Tuning an antibody Fv against human baculoviral IAP repeat-containing protein 3

Target sequence: MGSSHHHHHHSSGLVPRGSHMLSCELYRMSTYSTFPAGVPVSERSLARAGFYYTGVNDKVKCFCCGLMLDNWKRGDSPTEKHKKLYPSCRFVQSLNSV

Starting Fv, with VH and VL each numbered sequentially: VH: EVQLEQSGAELMKPGASVKISCKATGYTFPYLSIEWIKQRPGHSLEWIGEIIPKEGKTYYNEKVKGKVTFTADASSNTAYMQLSSLTSEDSAVYYCARWEDGPTYWGQGTTLTVSS VL: DIELTQSPATLSVTPGDSVSLSCRASQSVFIILHWYQQKSHESPRLLIKYASERLSGIPSRFSGSGSGTDFTLSINSVETEDFGVYFCQQDLRMPATFGGGTKLDIK

The predicted pose of the binder on its target:
Amino acid sequence: MGSSHHHHHHSSGLVPRGSHMLSCELYRMSTYSTFPAGVPVSERSLARAGFYYTGVNDKVKCFCCGLMLDNWKRGDSPTEKHKKLYPSCRFVQSLNSV
Amino acid sequence: EVQLEQSGAELMKPGASVKISCKATGYTFPYLSIEWIKQRPGHSLEWIGEIIPKEGKTYYNEKVKGKVTFTADASSNTAYMQLSSLTSEDSAVYYCARWEDGPTYWGQGTTLTVSS
Amino acid sequence: DIELTQSPATLSVTPGDSVSLSCRASQSVFIILHWYQQKSHESPRLLIKYASERLSGIPSRFSGSGSGTDFTLSINSVETEDFGVYFCQQDLRMPATFGGGTKLDIK
């Protein structure tokens, strides 16, 4: 149960307030060392969308809102799927300001 | 303000089934997960699994496979956990918790006692 | 499953003492480790998320540190309302798991 809290917003930042190592895309990528080969979305695109890897199949979880997604298909955009399923996520909203 | 209100204590016999409810108020229900946590007397907390109400998507701890079923009713903002084939090992306090960006909101707990 | 080992199991202190509670993971959980307080007959309360981020409203005498496998919750100058049980929880690898708890008792 990872938890994060909607508090402060940057007017134009990509990283939510309350920055810690998980707000860094490269740190989230570190969790993917055992990510299965053959999943048709990249680890980088998943990490860019706010997800870290749960260790089971292709299941990933957002460090900010806790949204869990799996069963990735070719053509999926992790960022757009995140926005569609939980648009009020603080991390997702930081992406919209670009 | 978000609040999670759970159904009341249950006293059940072995072999029965029980359904515990968790009603969310002050918030739009369907997009965030509701997690379920078990705590037996004198034991630590155990993650049972979670449901994402909008999609009805469920994730279960492998240890509870076949024991537990999650459902949700968006019209009433209520999540449910059903336990089947009850044994004394199911006697515990069960919590629902709402995963949010920020503090996790916890229900008050539902005590289940299974005795012969 | 990732096992979390908390030590000590019980810690008896006088108000005003400073204490450290340990949580060790069987494999790296990066910083995806959270600390909860549970008082008798109450729901758990999240204190620290992601190893070191204190939640709003949690007194500053609580702090968390560590990464990887070794984590510490520190309470500087324990107050009477701090007595209860403290759990660590990892949420990196499914299933999420909790430590066995450390009971903080008044001496």
């Amino acid at each position: 149960m990872g938890s994060s809290h909607h508090h402060h917003h940057h007017s134009s930042g990509l990283v939510p307030r309350g920055s810690h190592m998980l707000s860094c895309e490269l740190y989230r990528m570190s969790t993917y060392s055992t990510f299965p080969a053959g999943v048709p979305v990249s680890e980088r695109s998943l990490a860019r969308a706010g997800f870290y890897y749960t260790g089971v199949n292709d299941k990933v979880k957002c460090f900010c809102c806790g949204l869990m997604l799996d069963n990735w298909k070719r053509g999926d955009s992790p960022t757009e799927k995140h926005k569609k399923l939980y648009p009020s996520c603080r991390f997702v909203q930081s992406l919209n300001s670009v | 303000e978000v609040q999670l209100e759970q159904s009341g204590a249950e006293l059940m016999k072995p072999g029965a089934s029980v359904k515990i409810s968790c009603k969310a108020t002050g918030y739009t229900f369907p997009y965030l997960s509701i997690e379920w946590i078990k705590q037996r007397p004198g034991h630590s907390l155990e993650w049972i699994g979670e449901i994402i109400p909008k999609e009805g998507k469920t994730y279960y701890n492998e240890k509870v496979k076949g024991k537990v079923t999650f459902t949700a009713d968006a019209s009433s903002n209520t999540a449910y956990m059903q336990l089947s084939s009850l044994t004394s090992e199911d006697s515990a306090v069960y919590y629902c918790a709402r995963w949010e960006d920020g503090p996790t909101y916890w229900g008050q707990g539902t005590t289940l006692t299974v005795s012969s | 499953d990732i096992e979390l080992t908390q030590s000590p199991a019980t810690l008896s202190v006088t108000p005003g003492d400073s204490v450290s509670l340990s949580c060790r993971a069987s494999q790296s959980v990066f910083i995806i480790l959270h600390w909860y307080q549970q008082k008798s007959h109450e729901s758990p309360r999240l204190l620290i998320k992601y190893a070191s981020e204190r939640l709003s409203g949690i007194p500053s005498r609580f702090s968390g540190s560590g990464s990887g496998t070794d984590f510490t919750l520190s309470i500087n100058s324990v107050e009477t309302e701090d007595f209860g049980v403290y759990f660590c929880q990892q949420d990196l690898r499914m299933p999420a798991t909790f430590g066995g708890g450390t009971k903080l008792d008044i001496k």

The structures and binding changes here come from computation, and no measurement has confirmed them.

Q: Does the variant with VH p.Glu50Leu and p.Trp99Phe bind more strongly or more weakly than the starting design, our template?

A: Much more weakly, in the prediction. VH Leu50, in CDR-H2, packs against target Met68, which glutamate only grazed. VH Phe99, in CDR-H3, still covers target Lys61, Cys65 and Gly66, but lacks the ring NH that lets tryptophan hydrogen-bond to the backbone there. Either mutation could be responsible.

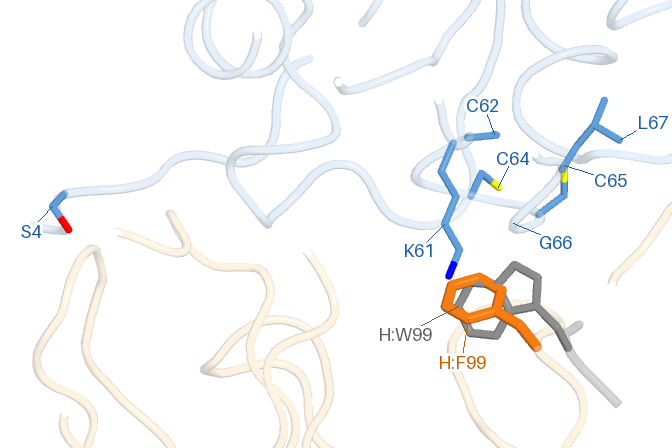
VH p.Trp99Phe near target Lys61, Cys65 and Gly66, with the old side chain gray, the new one orange and target residues blue. These views use one predicted model apiece and draw its polar contacts as dashes; the text follows the consensus of the predictions, so the two can differ.

Q: Is VH p.Trp99Phe with p.Glu100Gln a stronger or weaker binder than the template?

A: Stronger, as modelled, and it becomes the template. VH Phe99 packs as in the previous variant, while VH Gln100 brushes target Cys65 and Tyr86, where glutamate had no steady contact. Neighboring VH Asp101 gains hydrogen bonds to both. Phenylalanine is evidently tolerated, which suggests that Leu50 hurt earlier, that Gln100 helps now, or both.

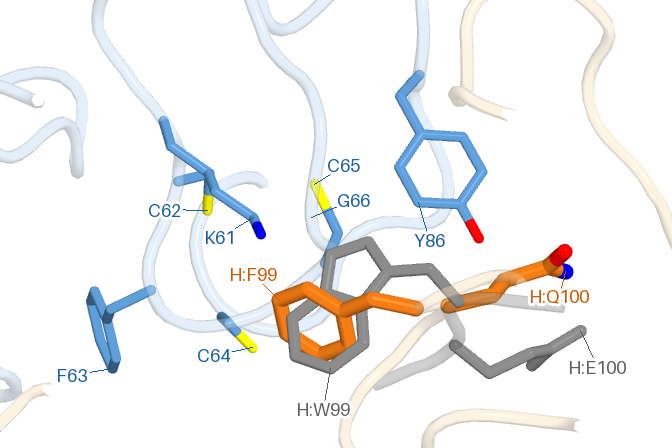
VH p.Trp99Phe and p.Glu100Gln with target Lys61, Cys65, Gly66 and Tyr86.

Q: Do VH p.Phe99Tyr, VL p.Phe30Trp and VL p.Leu92Phe together weaken binding?

A: Yes, the predicted drop is large. Of its earlier partners, VH Tyr99 keeps only target Gly66. VL Trp30, in CDR-L1, holds target Tyr27 but loses Ser30 and Thr31, and VL Phe92, in CDR-L3, trades target Tyr52 for Thr31. The larger side chains seem to fit less snugly.

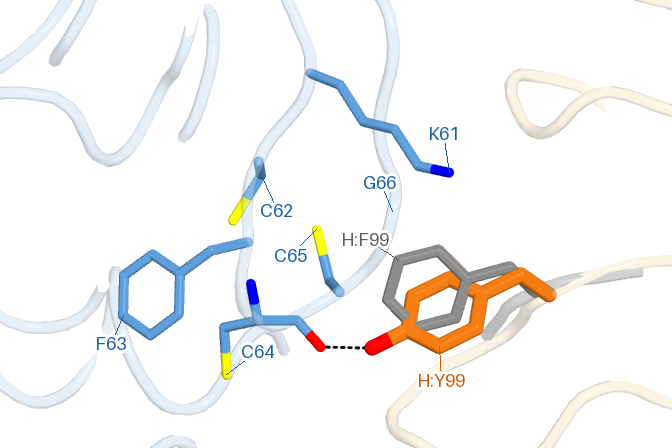
VH p.Phe99Tyr beside target Lys61, Cys65 and Gly66.

Q: Claim: VH p.Leu32Tyr, VH p.Lys57Arg and VL p.Met94Tyr make a better binder. Agree or disagree?

A: Disagree; it is predicted to bind far worse. VH Tyr32, in CDR-H1, gives up leucine's packing on target Gly66 and Leu67. VH Arg57 keeps the salt bridge to target Asp70, and VL Tyr94 adds contact with target Met68. The Fv shifts on the target, perhaps to accommodate the new rings.

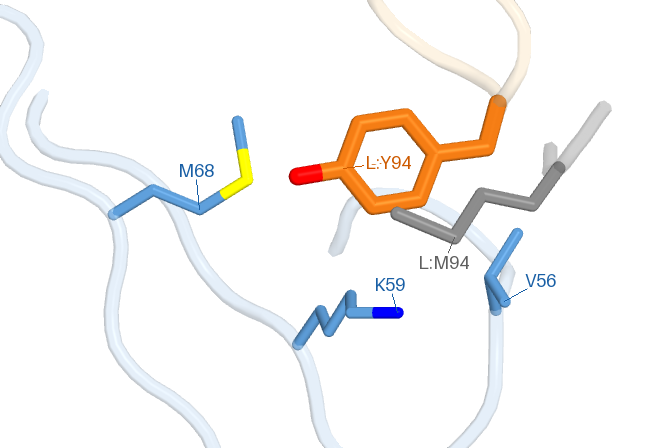
VL p.Met94Tyr with target Val56, Lys59 and Met68.

Q: Would VH p.Phe99Leu with VL p.Ser52Arg be a stronger or weaker candidate?

A: Much weaker, the modelling suggests. VH Leu99 has no steady contact where phenylalanine lay against target Lys61, Cys65 and Gly66, and VL Arg52 merely skims target Gly18. Losing the flat ring is the likelier cause.

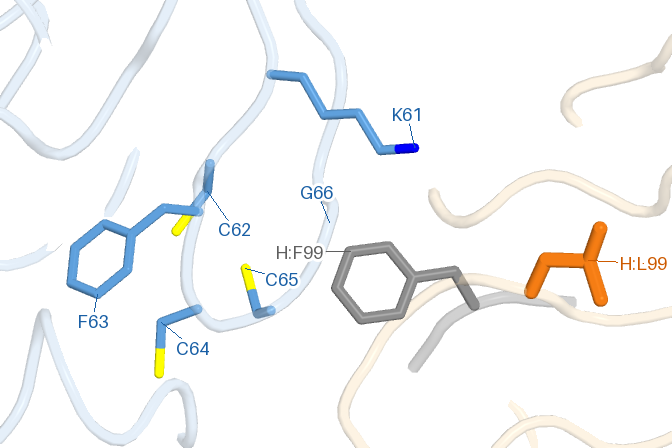
VH p.Phe99Leu near target Lys61, Cys65 and Gly66.

Q: Which better describes VH p.Phe29Ser with VL p.Ile32Leu: a stronger binder than the template, or a weaker one?

A: A stronger one, by prediction, so both mutations carry forward. VH Ser29 leaves target Leu85 but stays on Tyr86, and VL Leu32 keeps isoleucine's partners, target Leu22 and Tyr52. The gains lie elsewhere: VH Leu32 reaches target Tyr86, VH Phe99 reaches target Phe63, and the VL Asp91 backbone bonds to target Tyr52. A smaller residue at VH 29 may let nearby loops settle.

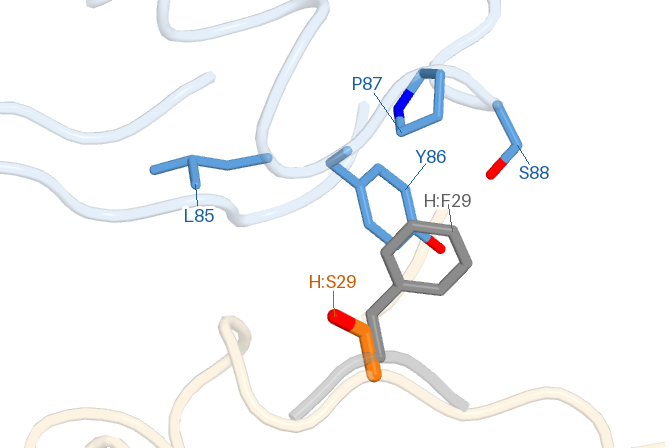
VH p.Phe29Ser beside target Leu85 and Tyr86.

Q: Is the variant with VH p.Tyr59Lys, VL p.Phe30Gln and VL p.Leu92Ile stronger or weaker?

A: Far weaker, as computed. VL Gln30 hydrogen-bonds to target Ser30 but loses phenylalanine's packing on Tyr27. VL Ile92 slips off target Thr31 and Tyr52, and its neighbors lose hydrogen bonds to target Tyr52 and Tyr53. VH Lys59 adds little contact. The new polar bond probably cannot repay the lost packing.

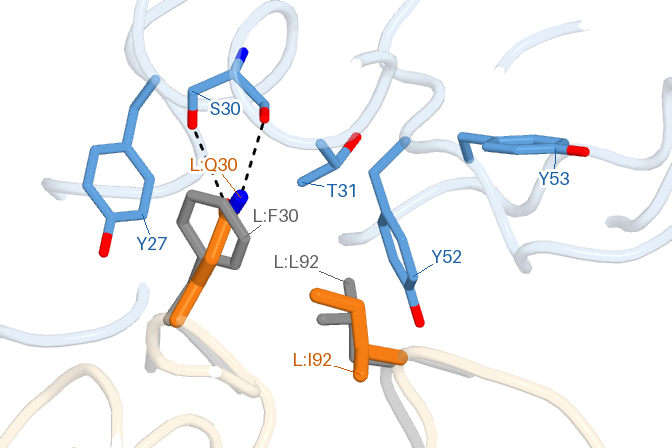
VL p.Phe30Gln and p.Leu92Ile with target Tyr27, Ser30, Thr31 and Tyr52.

Q: Do VH p.Leu32Arg, VH p.Phe99Asp and VL p.Arg93Pro weaken binding?

A: Yes, sharply, in the prediction. VH Arg32 bonds to the target Cys65 backbone but leaves Leu67. VH Asp99 replaces the ring's broad packing with a salt bridge to target Lys61. VL Pro93 cannot donate arginine's hydrogen bonds to the backbone of target Thr31 and Tyr53. Charges are costly to strip of water, which may add to the loss.

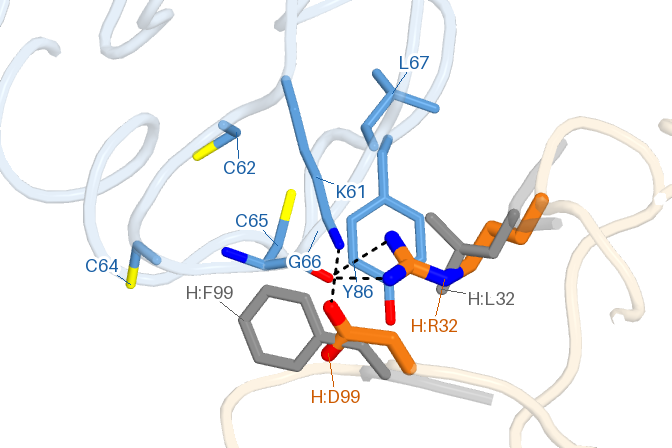
VH p.Leu32Arg and p.Phe99Asp with target Lys61, Cys65, Leu67 and Tyr86.

Q: Claim: VH p.Leu32Ser with p.Ser33Asn improves on the template. Agree or disagree?

A: Disagree; modelled binding is much worse. VH Ser32 keeps target Tyr86 but loses Leu67, while VH Asn33, like the serine before it, hardly meets the target. VH Asp101 also loses its hold on target Cys65 and Tyr86, so leucine may help support that arrangement.

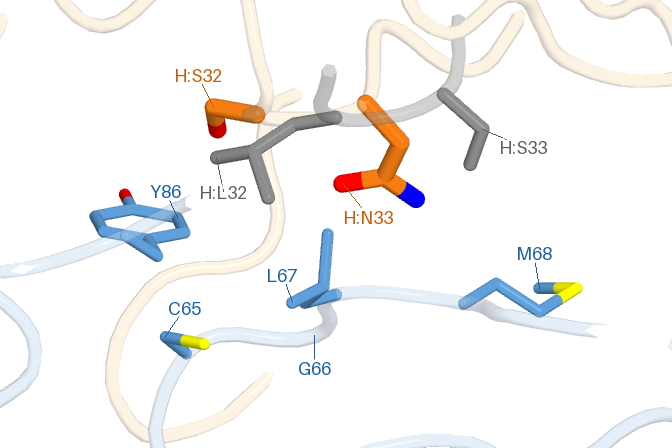
VH p.Leu32Ser and p.Ser33Asn near target Gly66, Leu67, Met68 and Tyr86.

Q: Would VH p.Phe99Ile with VL p.Leu92Tyr be a stronger or weaker candidate?

A: Much weaker, it seems from the model. VH Ile99 only grazes the patch phenylalanine covered. VL Tyr92 bonds to the target Thr31 backbone but abandons Tyr52. The Fv shifts, and VL Asp91 and Arg93 lose their hydrogen bonds to target Thr31, Tyr52 and Tyr53. Shape appears to matter as much as hydrophobicity.

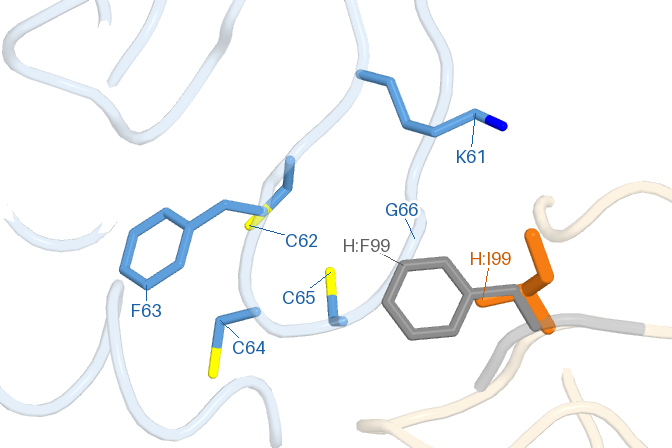
VH p.Phe99Ile beside target Lys61, Phe63, Cys65 and Gly66.

Q: Which better describes the variant with VH p.Ile52Glu, VH p.Pro103Glu and VL p.Leu32Ile: stronger or weaker?

A: Stronger, by prediction, and it is the new template. Neither glutamate touches the target steadily, and VL Ile32 restores the original residue against target Leu22 and Tyr52. VL Tyr50 gains target Ser19, while VH Phe99 loses target Lys61 and Phe63. These contacts do not explain the improvement.

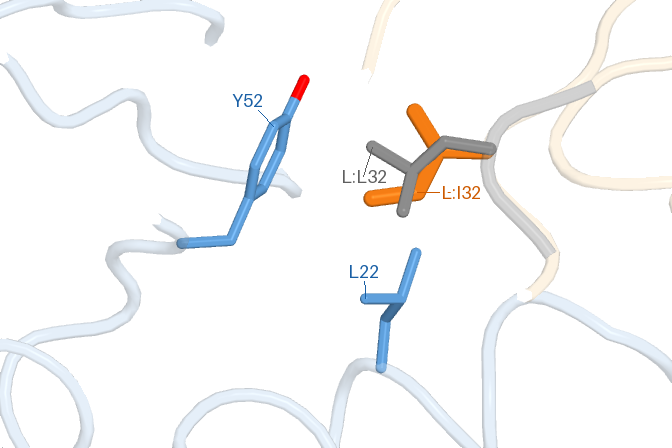
VL p.Leu32Ile with target Leu22 and Tyr52.

Q: Is VH p.Tyr31Ser with p.Asp101Tyr a stronger or weaker binder than the template?

A: Far weaker, as modelled. VH Ser31 loses tyrosine's packing on target Leu85. VH Tyr101 packs on target Tyr86 and bonds to Ser88, but gives up aspartate's hydrogen bonds to Tyr86 and the Cys65 backbone. A short polar residue may seat CDR-H3 better.

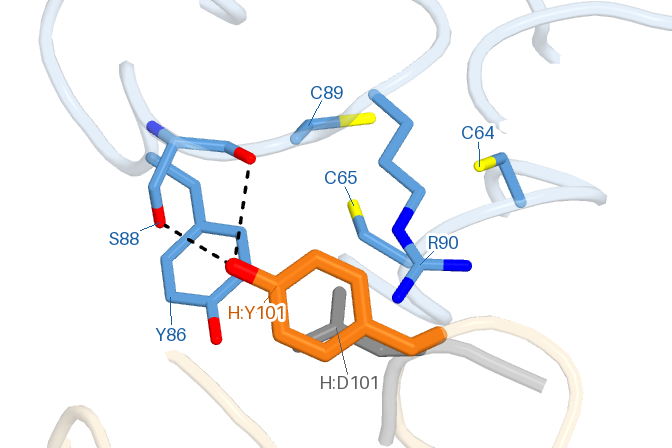
VH p.Asp101Tyr near target Cys65, Tyr86 and Ser88.

Q: Do VH p.Asp101Trp, VL p.Tyr50Leu and VL p.Ser52Ala weaken binding?

A: Yes, predicted binding falls steeply. VH Trp101 rests on target Ser88 and Arg90, without aspartate's hydrogen bonds. VL Leu50, in CDR-L2, still touches target Phe63 but has no hydroxyl to bond with its backbone, and loses Ser19 and Leu22. VL Ala52 gives up only a glancing contact, so the other mutations are likelier causes.

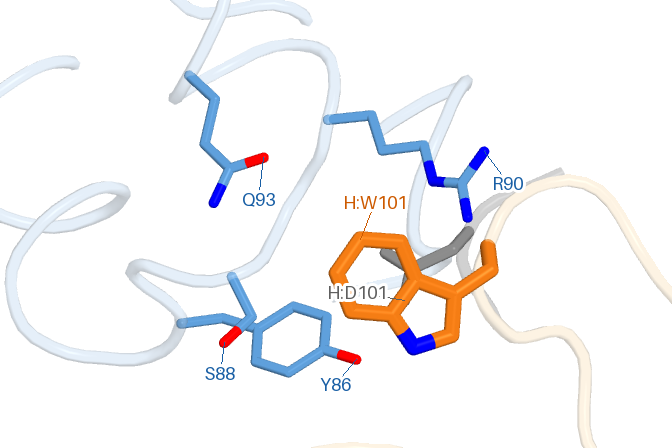
VH p.Asp101Trp near target Tyr86, Ser88 and Arg90, with the old binder laid onto the new pose.

Q: Claim: VH p.Tyr27Leu with VL p.Arg93Leu is a better binder. Agree or disagree?

A: Disagree; it is predicted to bind worse. VH Leu27 loses tyrosine's packing on target Tyr86 and its hydrogen bond to Ser88, though VH Thr28 picks up Tyr86. VL Leu93 drops arginine's bonds to the backbone of target Thr31 and Tyr53. Both sites seem to favor hydrogen-bonding side chains.

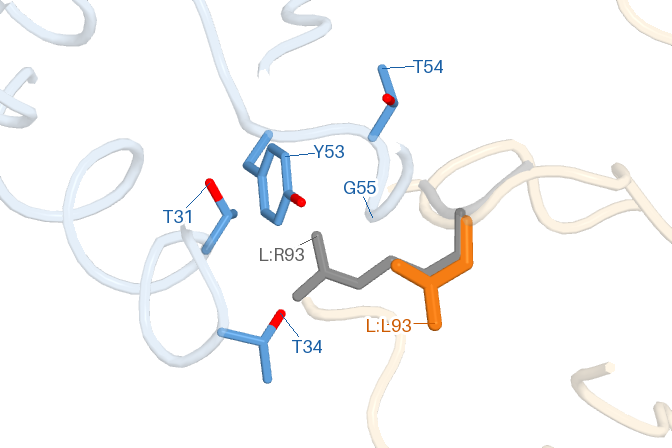
VL p.Arg93Leu with target Thr31, Tyr53, Thr54 and Gly55.

Q: Would VH p.Leu32Ile, VH p.Lys57Arg and VL p.Leu92Phe make a stronger or weaker candidate?

A: Weaker, the modelling suggests. VH Ile32 adds target Gly66 to its contacts, and VH Arg57 adds a bond to the target Met68 backbone while keeping Asp70. VL Phe92, however, again leaves target Tyr52, making it the leading suspect.

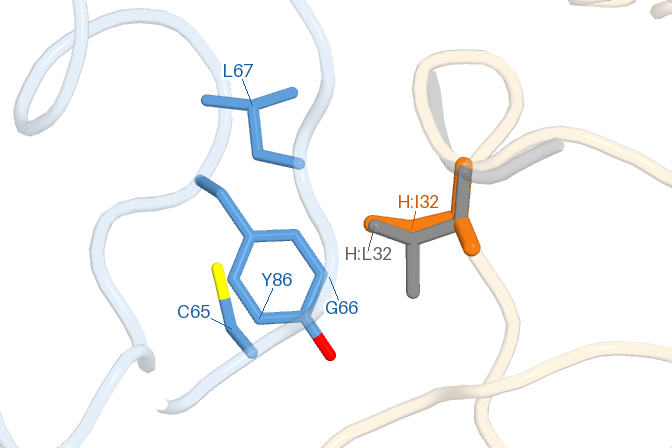
VH p.Leu32Ile beside target Gly66, Leu67 and Tyr86.

Q: Which better describes the variant with VH p.Ser29Thr, p.Leu32Met and p.Ser33Thr: stronger or weaker?

A: Neither; predicted binding is about equal, and the template stays. The threonines repeat the serines' contacts. VH Met32 keeps target Leu67 and Tyr86 and extends to Cys65 and Gly66, so a flexible hydrophobic side chain appears acceptable here.

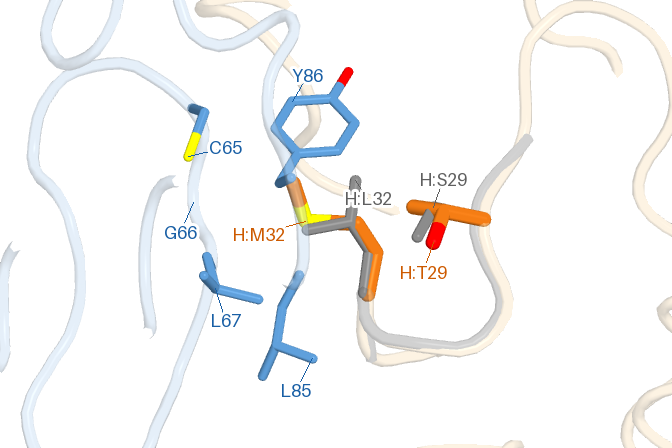
VH p.Leu32Met and p.Ser29Thr with target Cys65, Gly66, Leu67 and Tyr86.

Q: Is VH p.Asp101Leu with p.Gly102Thr stronger or weaker than the template?

A: Much weaker, as computed. VH Leu101 moves to target Cys64, losing the bonds to Cys65 and Tyr86. VH Thr102 loses glycine's backbone bond to target Cys64, and VH Phe99 comes off target Cys65 and Gly66. The loop may need glycine's flexibility as well as aspartate's polarity.

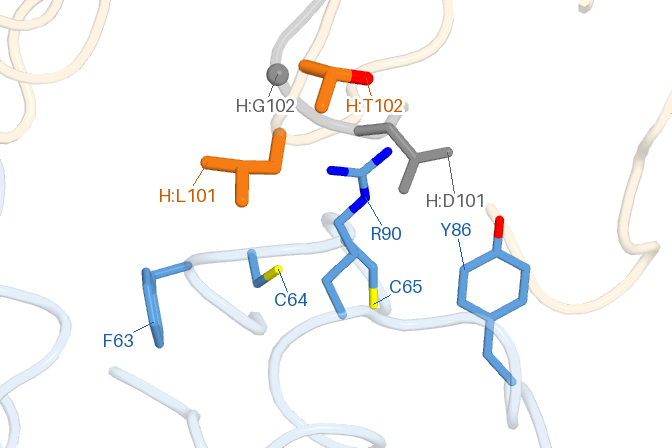
VH p.Asp101Leu and p.Gly102Thr near target Cys64, Cys65, Tyr86 and Arg90.

The best design carries VH p.Phe29Ser, p.Ile52Glu, p.Trp99Phe, p.Glu100Gln and p.Pro103Glu, with VL back at its starting sequence. It is predicted to bind far better than the start, with a confidently modelled interface.

Final Fv: VH: EVQLEQSGAELMKPGASVKISCKATGYTSPYLSIEWIKQRPGHSLEWIGEIEPKEGKTYYNEKVKGKVTFTADASSNTAYMQLSSLTSEDSAVYYCARFQDGETYWGQGTTLTVSS VL: DIELTQSPATLSVTPGDSVSLSCRASQSVFIILHWYQQKSHESPRLLIKYASERLSGIPSRFSGSGSGTDFTLSINSVETEDFGVYFCQQDLRMPATFGGGTKLDIK

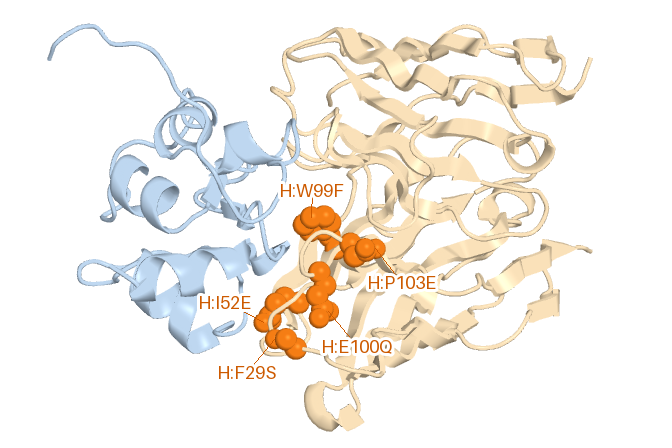
The final complex, with the target pale blue, the binder pale orange and side chains that differ from the start as orange spheres.

What does this target want? Mutations came in groups, so preferences at single positions are inferences. Along target Cys64 to Gly66 and at Tyr86, the predictions favor a CDR-H3 with phenylalanine at VH 99, followed by glutamine, aspartate and glycine for hydrogen bonding. Around target Leu67 and Leu85 to Ser88, they favor tyrosines at VH 27 and 31, a small residue at VH 29 and leucine or methionine at VH 32. VH Lys57 supplies a positive charge for target Asp70.

In VL, they favor hydrophobic packing from Phe30, Ile31, Ile32 and Leu92 against target Leu22, Tyr27, Thr31 and Tyr52. They also favor retaining VL Tyr50 and Arg93, which bond to the target backbone, and VL Asp91, which pairs with target Lys61.

The predictions argue against aliphatic or charged replacements at VH 99, bulky or hydrophobic ones at VH 101, and rings or isoleucine at VL 92. An added contact seldom appears to compensate for disturbing the existing packing and backbone hydrogen bonds.